The surface this binder covers is a mostly helical patch of a DUF3368 domain-containing protein from unclassified Bacteroidota, where nonpolar side chains lie among several lysines. The binder is a 67-residue minibinder that meets it with two helices. All structures and changes in binding described here are predicted, and none has been measured.

Target sequence: MIIIADTSALIALSTCNALHLLEALFEKIAVPKLVYDECVIVNKSQSEKLLNFLCNRIELVENTKILDLPSNLGQGEISAMLLYKKVNANYLLIDDNRARKIAKYNDINIVGSLGILLIAKHKKLIKKITPFINMLEESEIYISKQLVHKIKKLAKE

Starting binder: QSMDEILEEIMDILRRLLNAVLRALAESGNNDRELREAEDIIFRAMIVVVNEVPENDEEEERRRRRQ

Folding the sequences together gives this model.
């Protein structure tokens, strides 16, 4: 299975030391150049870990405006959706609510960073999701208390 | 029964199915094509359940109250 990743979800997984779960769950992980640049050059908080993780996972997608998408959608998100379509990916890793709705509307199969943690637990790659969520809650990354509560219930934690 | 409780029940069923499939794969030497396909189906179903969880209501409420 091939997963295309967006910036915010990669930063979240890097922040809670969960990037290796993507390697365990998917055969191929790829990002467009814009997402790589956002993770490594623009966003400094996890740049070293994300550089090491992403440097061999960059896939080219034409920087054309062939899709008429909402102007308030980030260029990294647009580029990730284009790459998903180009390589016939199986999933898009994406956390932003607006981008997730647009992806769903365009028949893109999505998964979020907390969903990765939950699935990893159920596949017995990790014992609990709560320690990872605690690391996110202790960081500058916003996650909804309601979302955390519901994900923990699905995890039986 | 609430939607949240129904989603929890569905996830519990999927988790138990996944555990049984993983156990059967371990006993068969991980080469059973039908069991690997079953694992993939359960994996996809789990993602569907997770995607039905509502998102970010608290953030929107906090943003509205912060000003």
């Amino acid at each position: 299975m091939i997963i295309i990743a967006d910036t915010s979800a990669l930063i979240a997984l890097s922040t809670c030391n969960a990037l290796h779960l993507l390697e365990a769950l998917f055969e191929k992980i790829a990002v467009p150049k814009l997402v790589y640049d956002e993770c490594v050059i623009v966003n400094k908080s996890q740049s070293e870990k994300l550089l090491n993780f992403l440097c061999n996972r960059i896939e080219l997608v034409e920087n054309t405006k062939i899709l008429d998408l909402p102007s308030n959608l980030g260029q990294g998100e647009i580029s990730a959706m284009l790459l998903y379509k180009k390589v016939n990916a199986n999933y898009l890793l994406i956390d932003d609510n607006r981008a997730r709705k647009i992806a769903k509307y365009n028949d893109i199969n999505i998964v979020g960073s907390l969903g990765i943690l939950l699935i990893a637990k159920h596949k017995k790659l990790i014992k609990k999701i709560t320690p990872f969520i605690n690391m996110l809650e202790e960081s500058e990354i916003y996650i909804s208390k309601q979302l955390v509560h519901k994900i923990k219930k699905l995890a039986k934690e | 029964q609430s939607m949240d409780e129904i989603l929890e029940e569905i996830m519990d069923i999927l988790r138990r199915l996944l555990n049984a499939v993983l156990r059967a794969l371990a006993e068969s030497g991980n080469n059973d094509r039908e069991l690997r396909e079953a694992e993939d189906i359960i994996f996809r179903a789990m993602i569907v359940v997770v995607n039905e969880v509502p998102e970010n209501d608290e953030e929107e409420e906090r943003r509205r109250r912060r000003q």

Each mutant is made from the running best and compared with it. Mutated residues always belong to the binder, and the partners they touch belong to the target.

Q: Glu8 in helix 1 rests against target Lys153. In helix 2, Val50 meets Leu118 and Glu59 has no steady partner. What does E8K+V50N+E59K do?

A: The modelled interaction gets much weaker, and no reliable placement emerges. A polar amide beside target Leu118, or added positive charge near a lysine-rich surface, could be responsible.

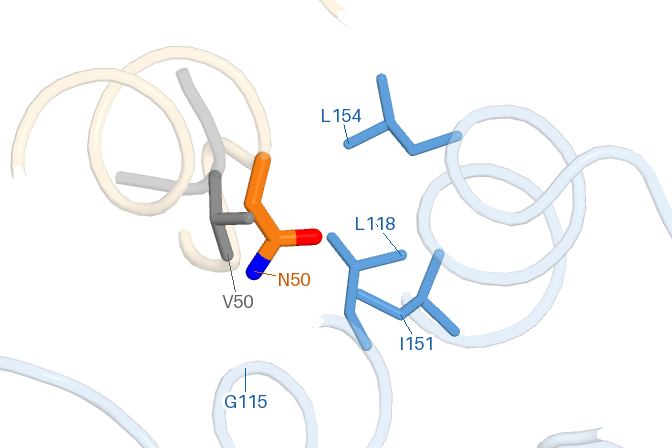
V50N beside target Gly115, Leu118, Ile151 and Leu154, with the old side chain gray, the new one orange and target residues blue. Dashes in these pictures mark polar contacts in a single prediction; a bond that most other predictions lack is treated as absent in the text.

Q: In helix 2, Asp40 grazes target Met1 and Arg44 grazes Tyr91, while Glu55 contacts Asn97 and forms a salt bridge with Arg100. How does D40R+R44E+E55D fare?

A: It outperforms the start in silico and becomes the running best. Arg40 settles against target Met1, Glu44 lies against Tyr91, and the shorter Asp55 pairs with Lys101. Closer packing or the new charge pairing may help, but no mutation can be credited alone.

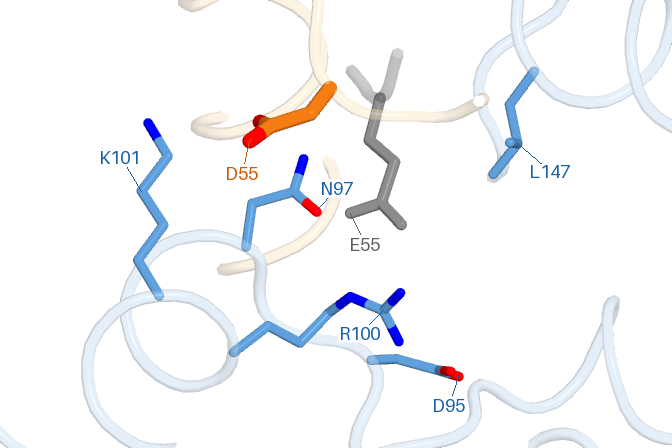
E55D with target Asp95, Asn97, Arg100, Lys101 and Leu147.

Q: Binder Glu44 now lies against target Tyr91. What happens when E44R restores the arginine?

A: Predicted binding is about the same, so Glu44 stays. Arg44 hydrogen-bonds to target Asn109, while binder Phe43 gains Tyr91 and Val50 loses Leu118. Either charge seems acceptable here, suggesting that the previous gain came mainly from the other mutations.

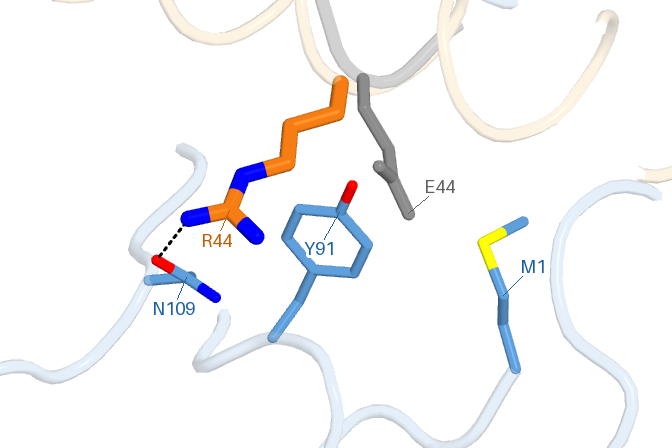
E44R with target Met1, Tyr91 and Asn109.

Q: Val50, in helix 2, sits against target Leu118. What is the effect of V50Y?

A: The mutant is predicted to bind far more weakly. Tyr50 reaches target Leu114, Gly115, Leu118 and Ile151 and hydrogen-bonds to the Gly115 backbone, but binder Leu18 loses His122. The ring probably crowds a spot suited to a small nonpolar group, so extra contacts need not mean a better fit.

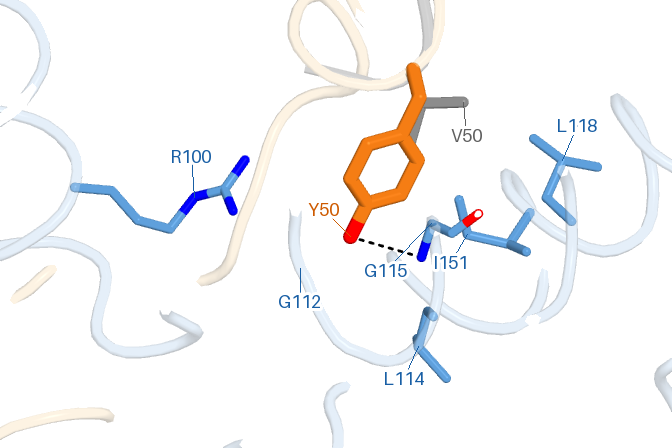
V50Y with target Arg100, Gly112, Leu114, Gly115, Leu118 and Ile151.

Q: Further along helix 2 from Val50 and its partner Leu118, Asn51 hydrogen-bonds to target Arg100 and the Ile110 backbone, and Pro54 has no steady contact. What about V50K+N51V+P54A?

A: The combination is computed to be strongly unfavorable, leaving the binder's position uncertain. Lysine would bring charge into a nonpolar spot, and valine cannot make Asn51's side-chain hydrogen bonds. Either could explain the loss.

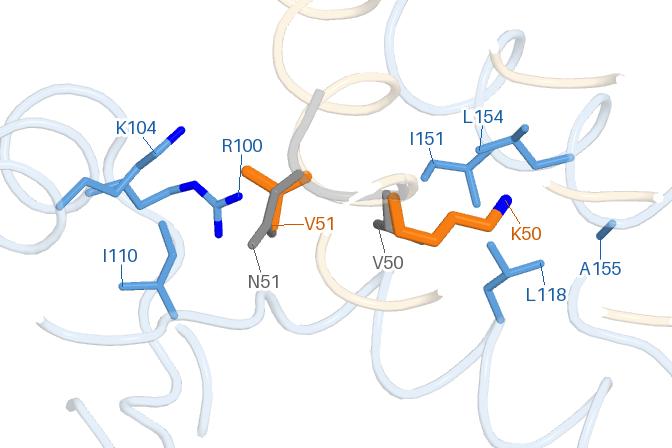
N51V and V50K, overlaid on the earlier design's pose, with target Arg100, Lys104, Ile110, Leu118, Ile151, Leu154 and Ala155.

Q: Phe43, in helix 2, is in contact with target Met1, Phe26, Ile119 and Lys123. How does F43M compare?

A: The modelled interaction gets stronger, and this mutant becomes the running best. Met43 keeps target Met1, Phe26 and Ile119 and reaches Leu25 in place of Lys123. A flexible nonpolar chain may follow this surface more closely than a rigid ring.

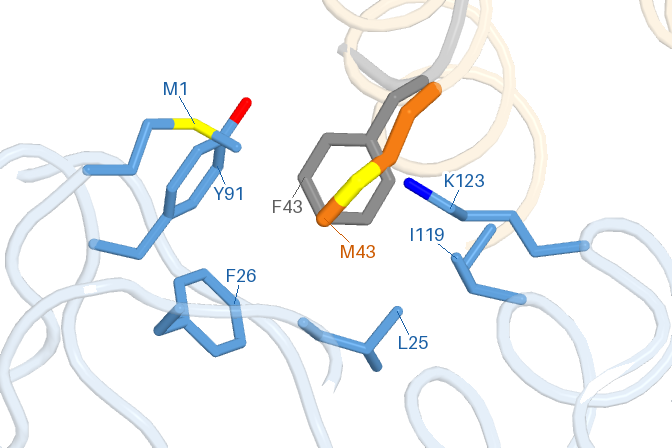
F43M with target Met1, Leu25, Phe26, Tyr91, Ile119 and Lys123.

Q: Leu7 in helix 1 brushes target Leu154. In helix 2, Glu44 leans on Tyr91 and Asp57 hydrogen-bonds to Tyr142. What follows from L7K+E44I+D57N?

A: This mutant underperforms by a wide margin in silico. Lys7 lands near target Lys150, Ile44 only skims Met1 and Tyr91, and Asn57 shifts to Asn97. Binder Asp4 also loses its packing against Lys150. Repulsion between the lysines is a plausible cause, though it is not isolated.

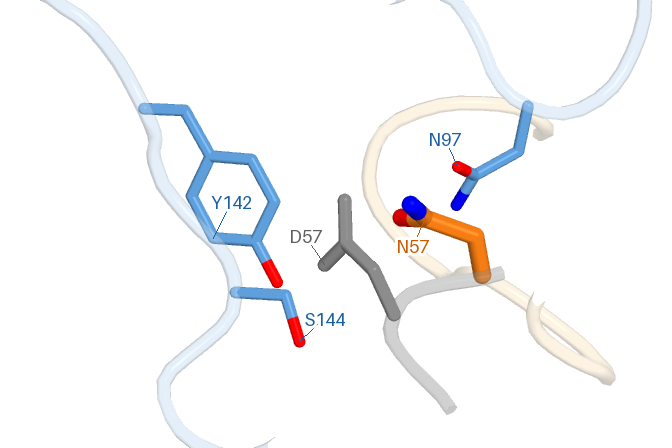
D57N with target Asn97, Tyr142 and Ser144.

Q: Met11, in helix 1, lies against target His122 and Leu154. What does M11T do?

A: Predicted binding becomes much weaker. Thr11 touches the same residues, so its contacts alone do not explain the drop, although binder Arg15 now sits near the like-charged Lys156. A short, polar, branched side chain may fill the space poorly, and it is less favorable in a helix.

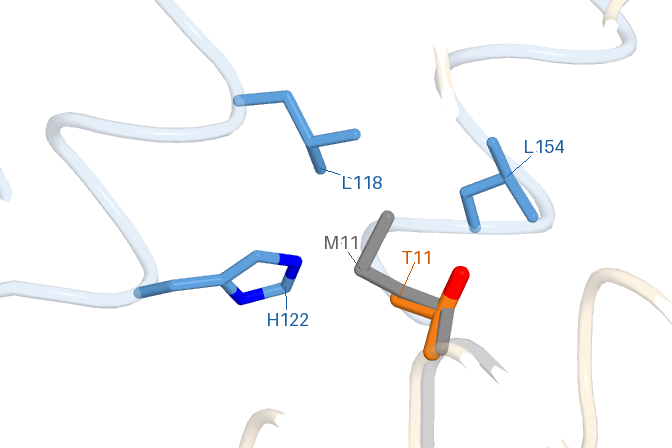
M11T with target Leu118, His122 and Leu154.

Q: Next to Met11, which meets target His122 and Leu154, Asp12 forms a salt bridge with Lys156. Arg40 in helix 2 touches Met1. How does M11F+D12E+R40K fare?

A: It is predicted to bind more weakly. Phe11 adds target Leu118 and Lys40 keeps Met1, but Glu12 loses the salt bridge. Binder Glu8 gains one with Lys153, while Leu18 loses Lys123 and Met43 loses Phe26. The bulkier ring may shift the helices, though the other mutations could contribute.

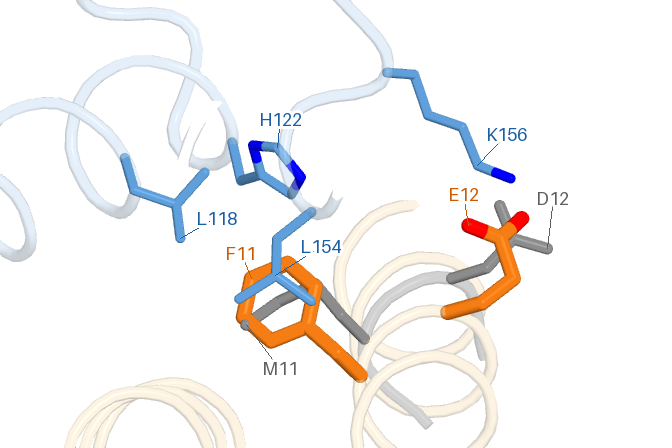
M11F and D12E with target Leu118, His122, Leu154 and Lys156.

Q: Asp4 in helix 1 pairs with target Lys150. In helix 2, Ile47 nestles against Tyr91, Val111 and Ile119, and Asp57 bonds to Tyr142. What is the result of D4F+I47Q+D57N?

A: The change is computed to be highly unfavorable. Phe4 spreads over target Lys150, Lys153 and Leu154 without a salt bridge, and Asn57 loses the Tyr142 hydrogen bond. Gln47 keeps isoleucine's partners and bonds to the Gly115 backbone, but burying its amide among nonpolar groups may be costly.

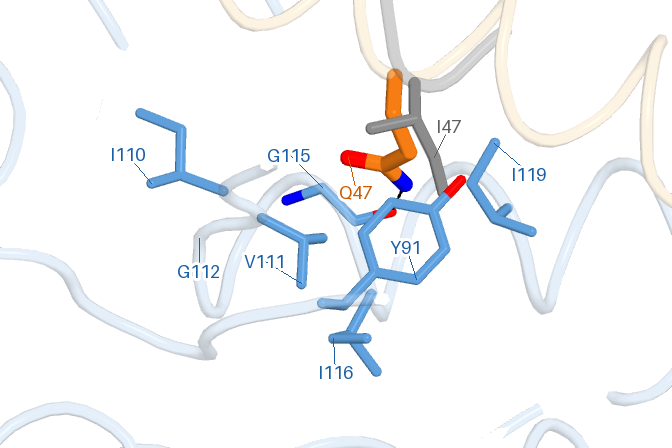
I47Q with target Tyr91, Ile110, Val111, Gly112, Gly115, Ile116 and Ile119.

Q: With binder Ile47 against target Tyr91, Val111 and Ile119, what does I47T do alone?

A: The modelled interaction gets far weaker. Thr47 no longer reaches target Val111, and binder Glu44 loses Tyr91; new contacts from Asn51 to Lys104 and Ile110 do not compensate. Taken with the glutamine mutant, this suggests that the site needs a fully nonpolar side chain large enough to fill it.

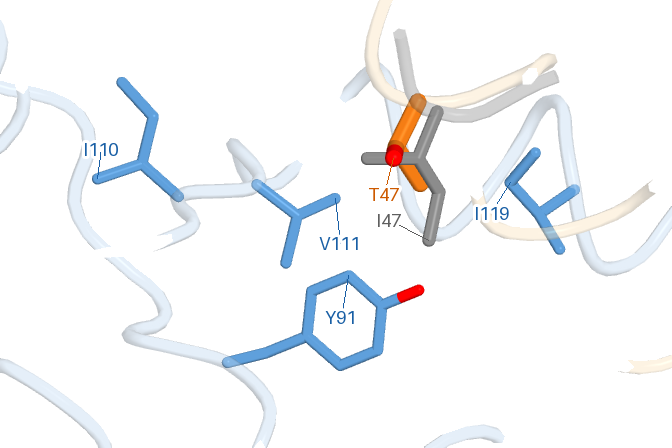
I47T with target Tyr91, Ile110, Val111 and Ile119.

Q: In helix 1, Asp4 pairs with target Lys150 and Leu18 rests on His122 and Lys123. Arg65 in helix 2 has no steady partner. How does D4Y+L18K+R65F compare?

A: In silico, it underperforms heavily. Tyr4 touches target Lys150 without a salt bridge, Lys18 trades its packing for a hydrogen bond to the His122 backbone, and Phe65 finds no partner. Removing an acid and adding a lysine along this positive rim probably both hurt.

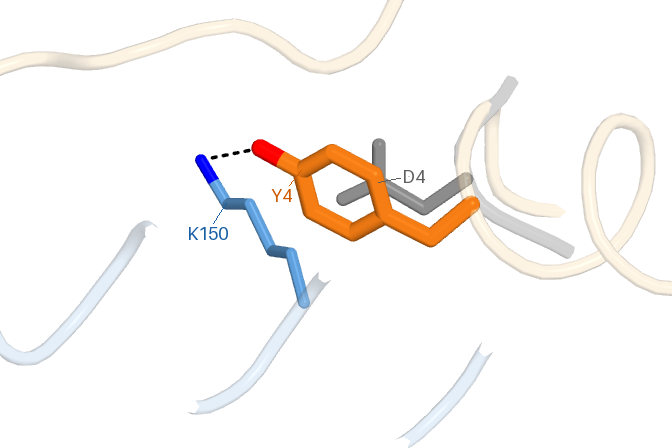
D4Y with target Lys150.

Q: Binder Leu18 touches target His122 and Lys123, Met46 touches Ile119 and His122, and Val50 touches Leu118. What happens with L18H+M46I+V50H?

A: Much weaker binding is predicted, with no dependable arrangement of the two chains. Polar rings replace nonpolar side chains on both helices, which plausibly disrupts the packing. The effect of Ile46 cannot be separated out.

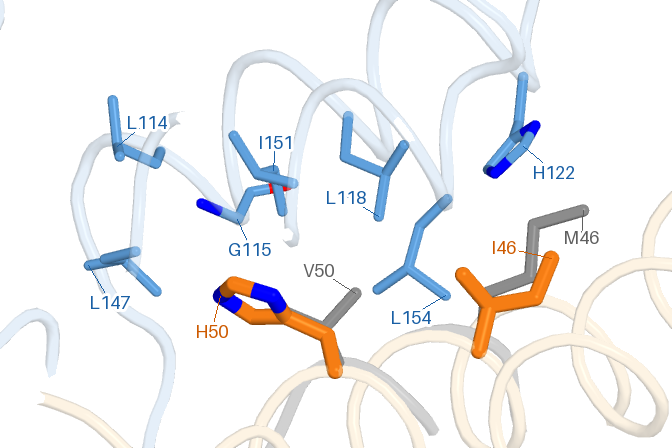
V50H and M46I with target Leu114, Gly115, Leu118, His122, Leu147, Ile151 and Leu154.

Q: In helix 2, Glu39 forms a salt bridge with target Lys123, Met43 meets Met1, Leu25, Phe26 and Ile119, and Asp57 bonds to Tyr142. What does E39Q+M43Y+D57M do?

A: It is computed to be very unfavorable, and the binder cannot be placed with confidence. Two acids disappear opposite a positive surface, and Tyr43 brings a rigid ring and a hydroxyl to a largely nonpolar site. Any of these might be responsible.

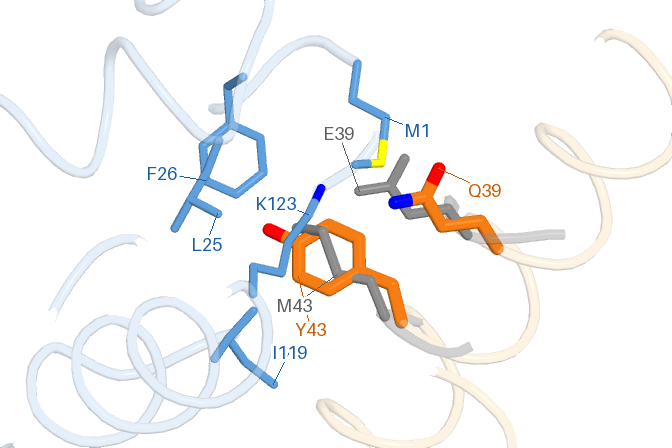
M43Y and E39Q with target Met1, Leu25, Phe26, Ile119 and Lys123.

Q: Leu7 in helix 1 brushes target Leu154. In helix 2, Pro54 now rests against Lys150, and Asp57 bonds to Tyr142. How does L7A+P54I+D57H fare?

A: It is predicted to bind more tightly and becomes the running best. His57 hydrogen-bonds to target Ser144 and lies against Gln146 and Leu147. Ile54 lightly touches Arg100, Leu147 and Ile151, Ala7 still grazes Leu154, and binder Val50 gains Gly115 and Leu154. Removing proline may let the helix settle, and histidine covers new surface, but their shares are unknown.

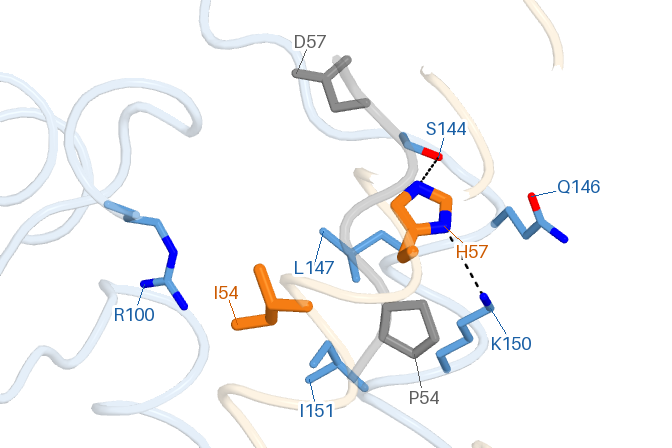
D57H and P54I, with the old binder overlaid on the new pose, beside target Arg100, Ser144, Gln146, Leu147, Lys150 and Ile151.

Q: Binder Glu8 touches target Lys153, Leu18 touches His122 and Lys123, and Arg40 touches Met1. What is the effect of E8Q+L18M+R40N?

A: The modelled interaction is essentially unchanged, and the running best stands. Gln8 and Asn40 keep their partners, while Met18 holds only target Lys123. Positions 8 and 40 seem tolerant, and methionine preserves the nonpolar character of position 18.

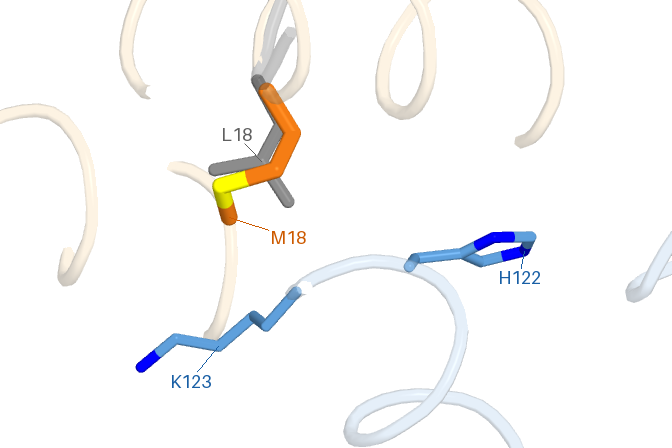
L18M with target His122 and Lys123.

Q: In helix 1, Glu8 touches target Lys153 and Asp12 pairs with Lys156. Glu60 in helix 2 pairs with Lys150. What about E8W+D12Q+E60Q?

A: It performs about equally in silico and is not carried forward. Trp8 lies against target Lys153 and Leu154 and bonds to the Lys153 backbone. Gln12 touches Lys156, and Gln60 hydrogen-bonds to Lys150. These contacts may offset the lost salt bridges, or those bridges may contribute little.

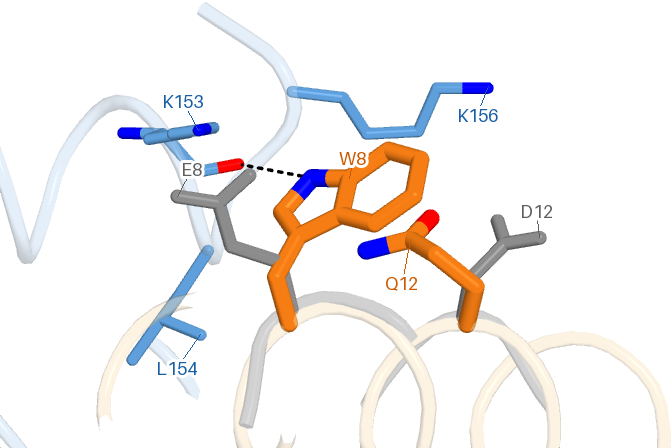
E8W and D12Q with target Lys153, Leu154 and Lys156.

The best design overall carries L7A+D40R+F43M+R44E+P54I+E55D+D57H. It is predicted to bind far more tightly than the start, and its interface is modelled with confidence.

Final binder: QSMDEIAEEIMDILRRLLNAVLRALAESGNNDRELREAERIIMEAMIVVVNEVIDNHEEEERRRRRQ

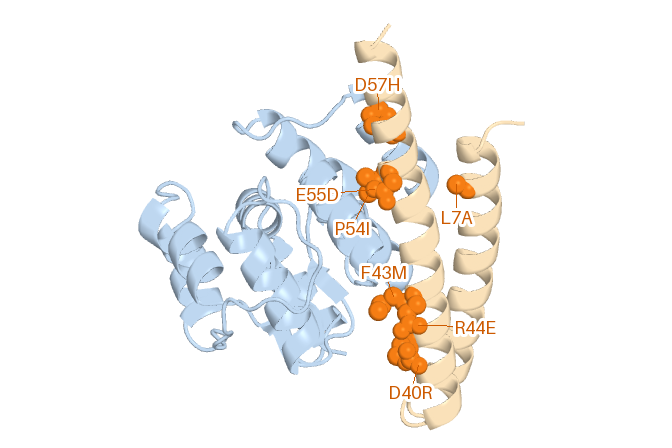
The whole final complex, with the target pale blue, the binder pale orange and side chains that differ from the start as orange spheres.

For this target, the predictions favor a closely fitted nonpolar core, with the clearest evidence coming from single mutations. They favor binder Met11 against target His122 and Leu154, flexible Met43 near Met1 and Ile119, Ile47 against Tyr91, Val111 and Ile119, and compact Val50 against Gly115, Leu118 and Leu154. Combined mutations also point to a nonpolar residue at binder position 18.

Around that core, the favored design keeps binder Asn51 bonded to target Arg100 and the Ile110 backbone, with acids at 4, 39 and 55 facing Lys150, Lys123 and the Arg100 region. Ala7, Ile54 and His57 are favored as a set. Binder positions 8, 12, 40, 44 and 60 appear more forgiving.

The predictions argue against polar replacements at binder positions 11 and 47, against bulk or polarity at 50 and, less directly, against new lysines beside the target's own. Added contacts or hydrogen bonds do not appear to make up for a poorly fitting core.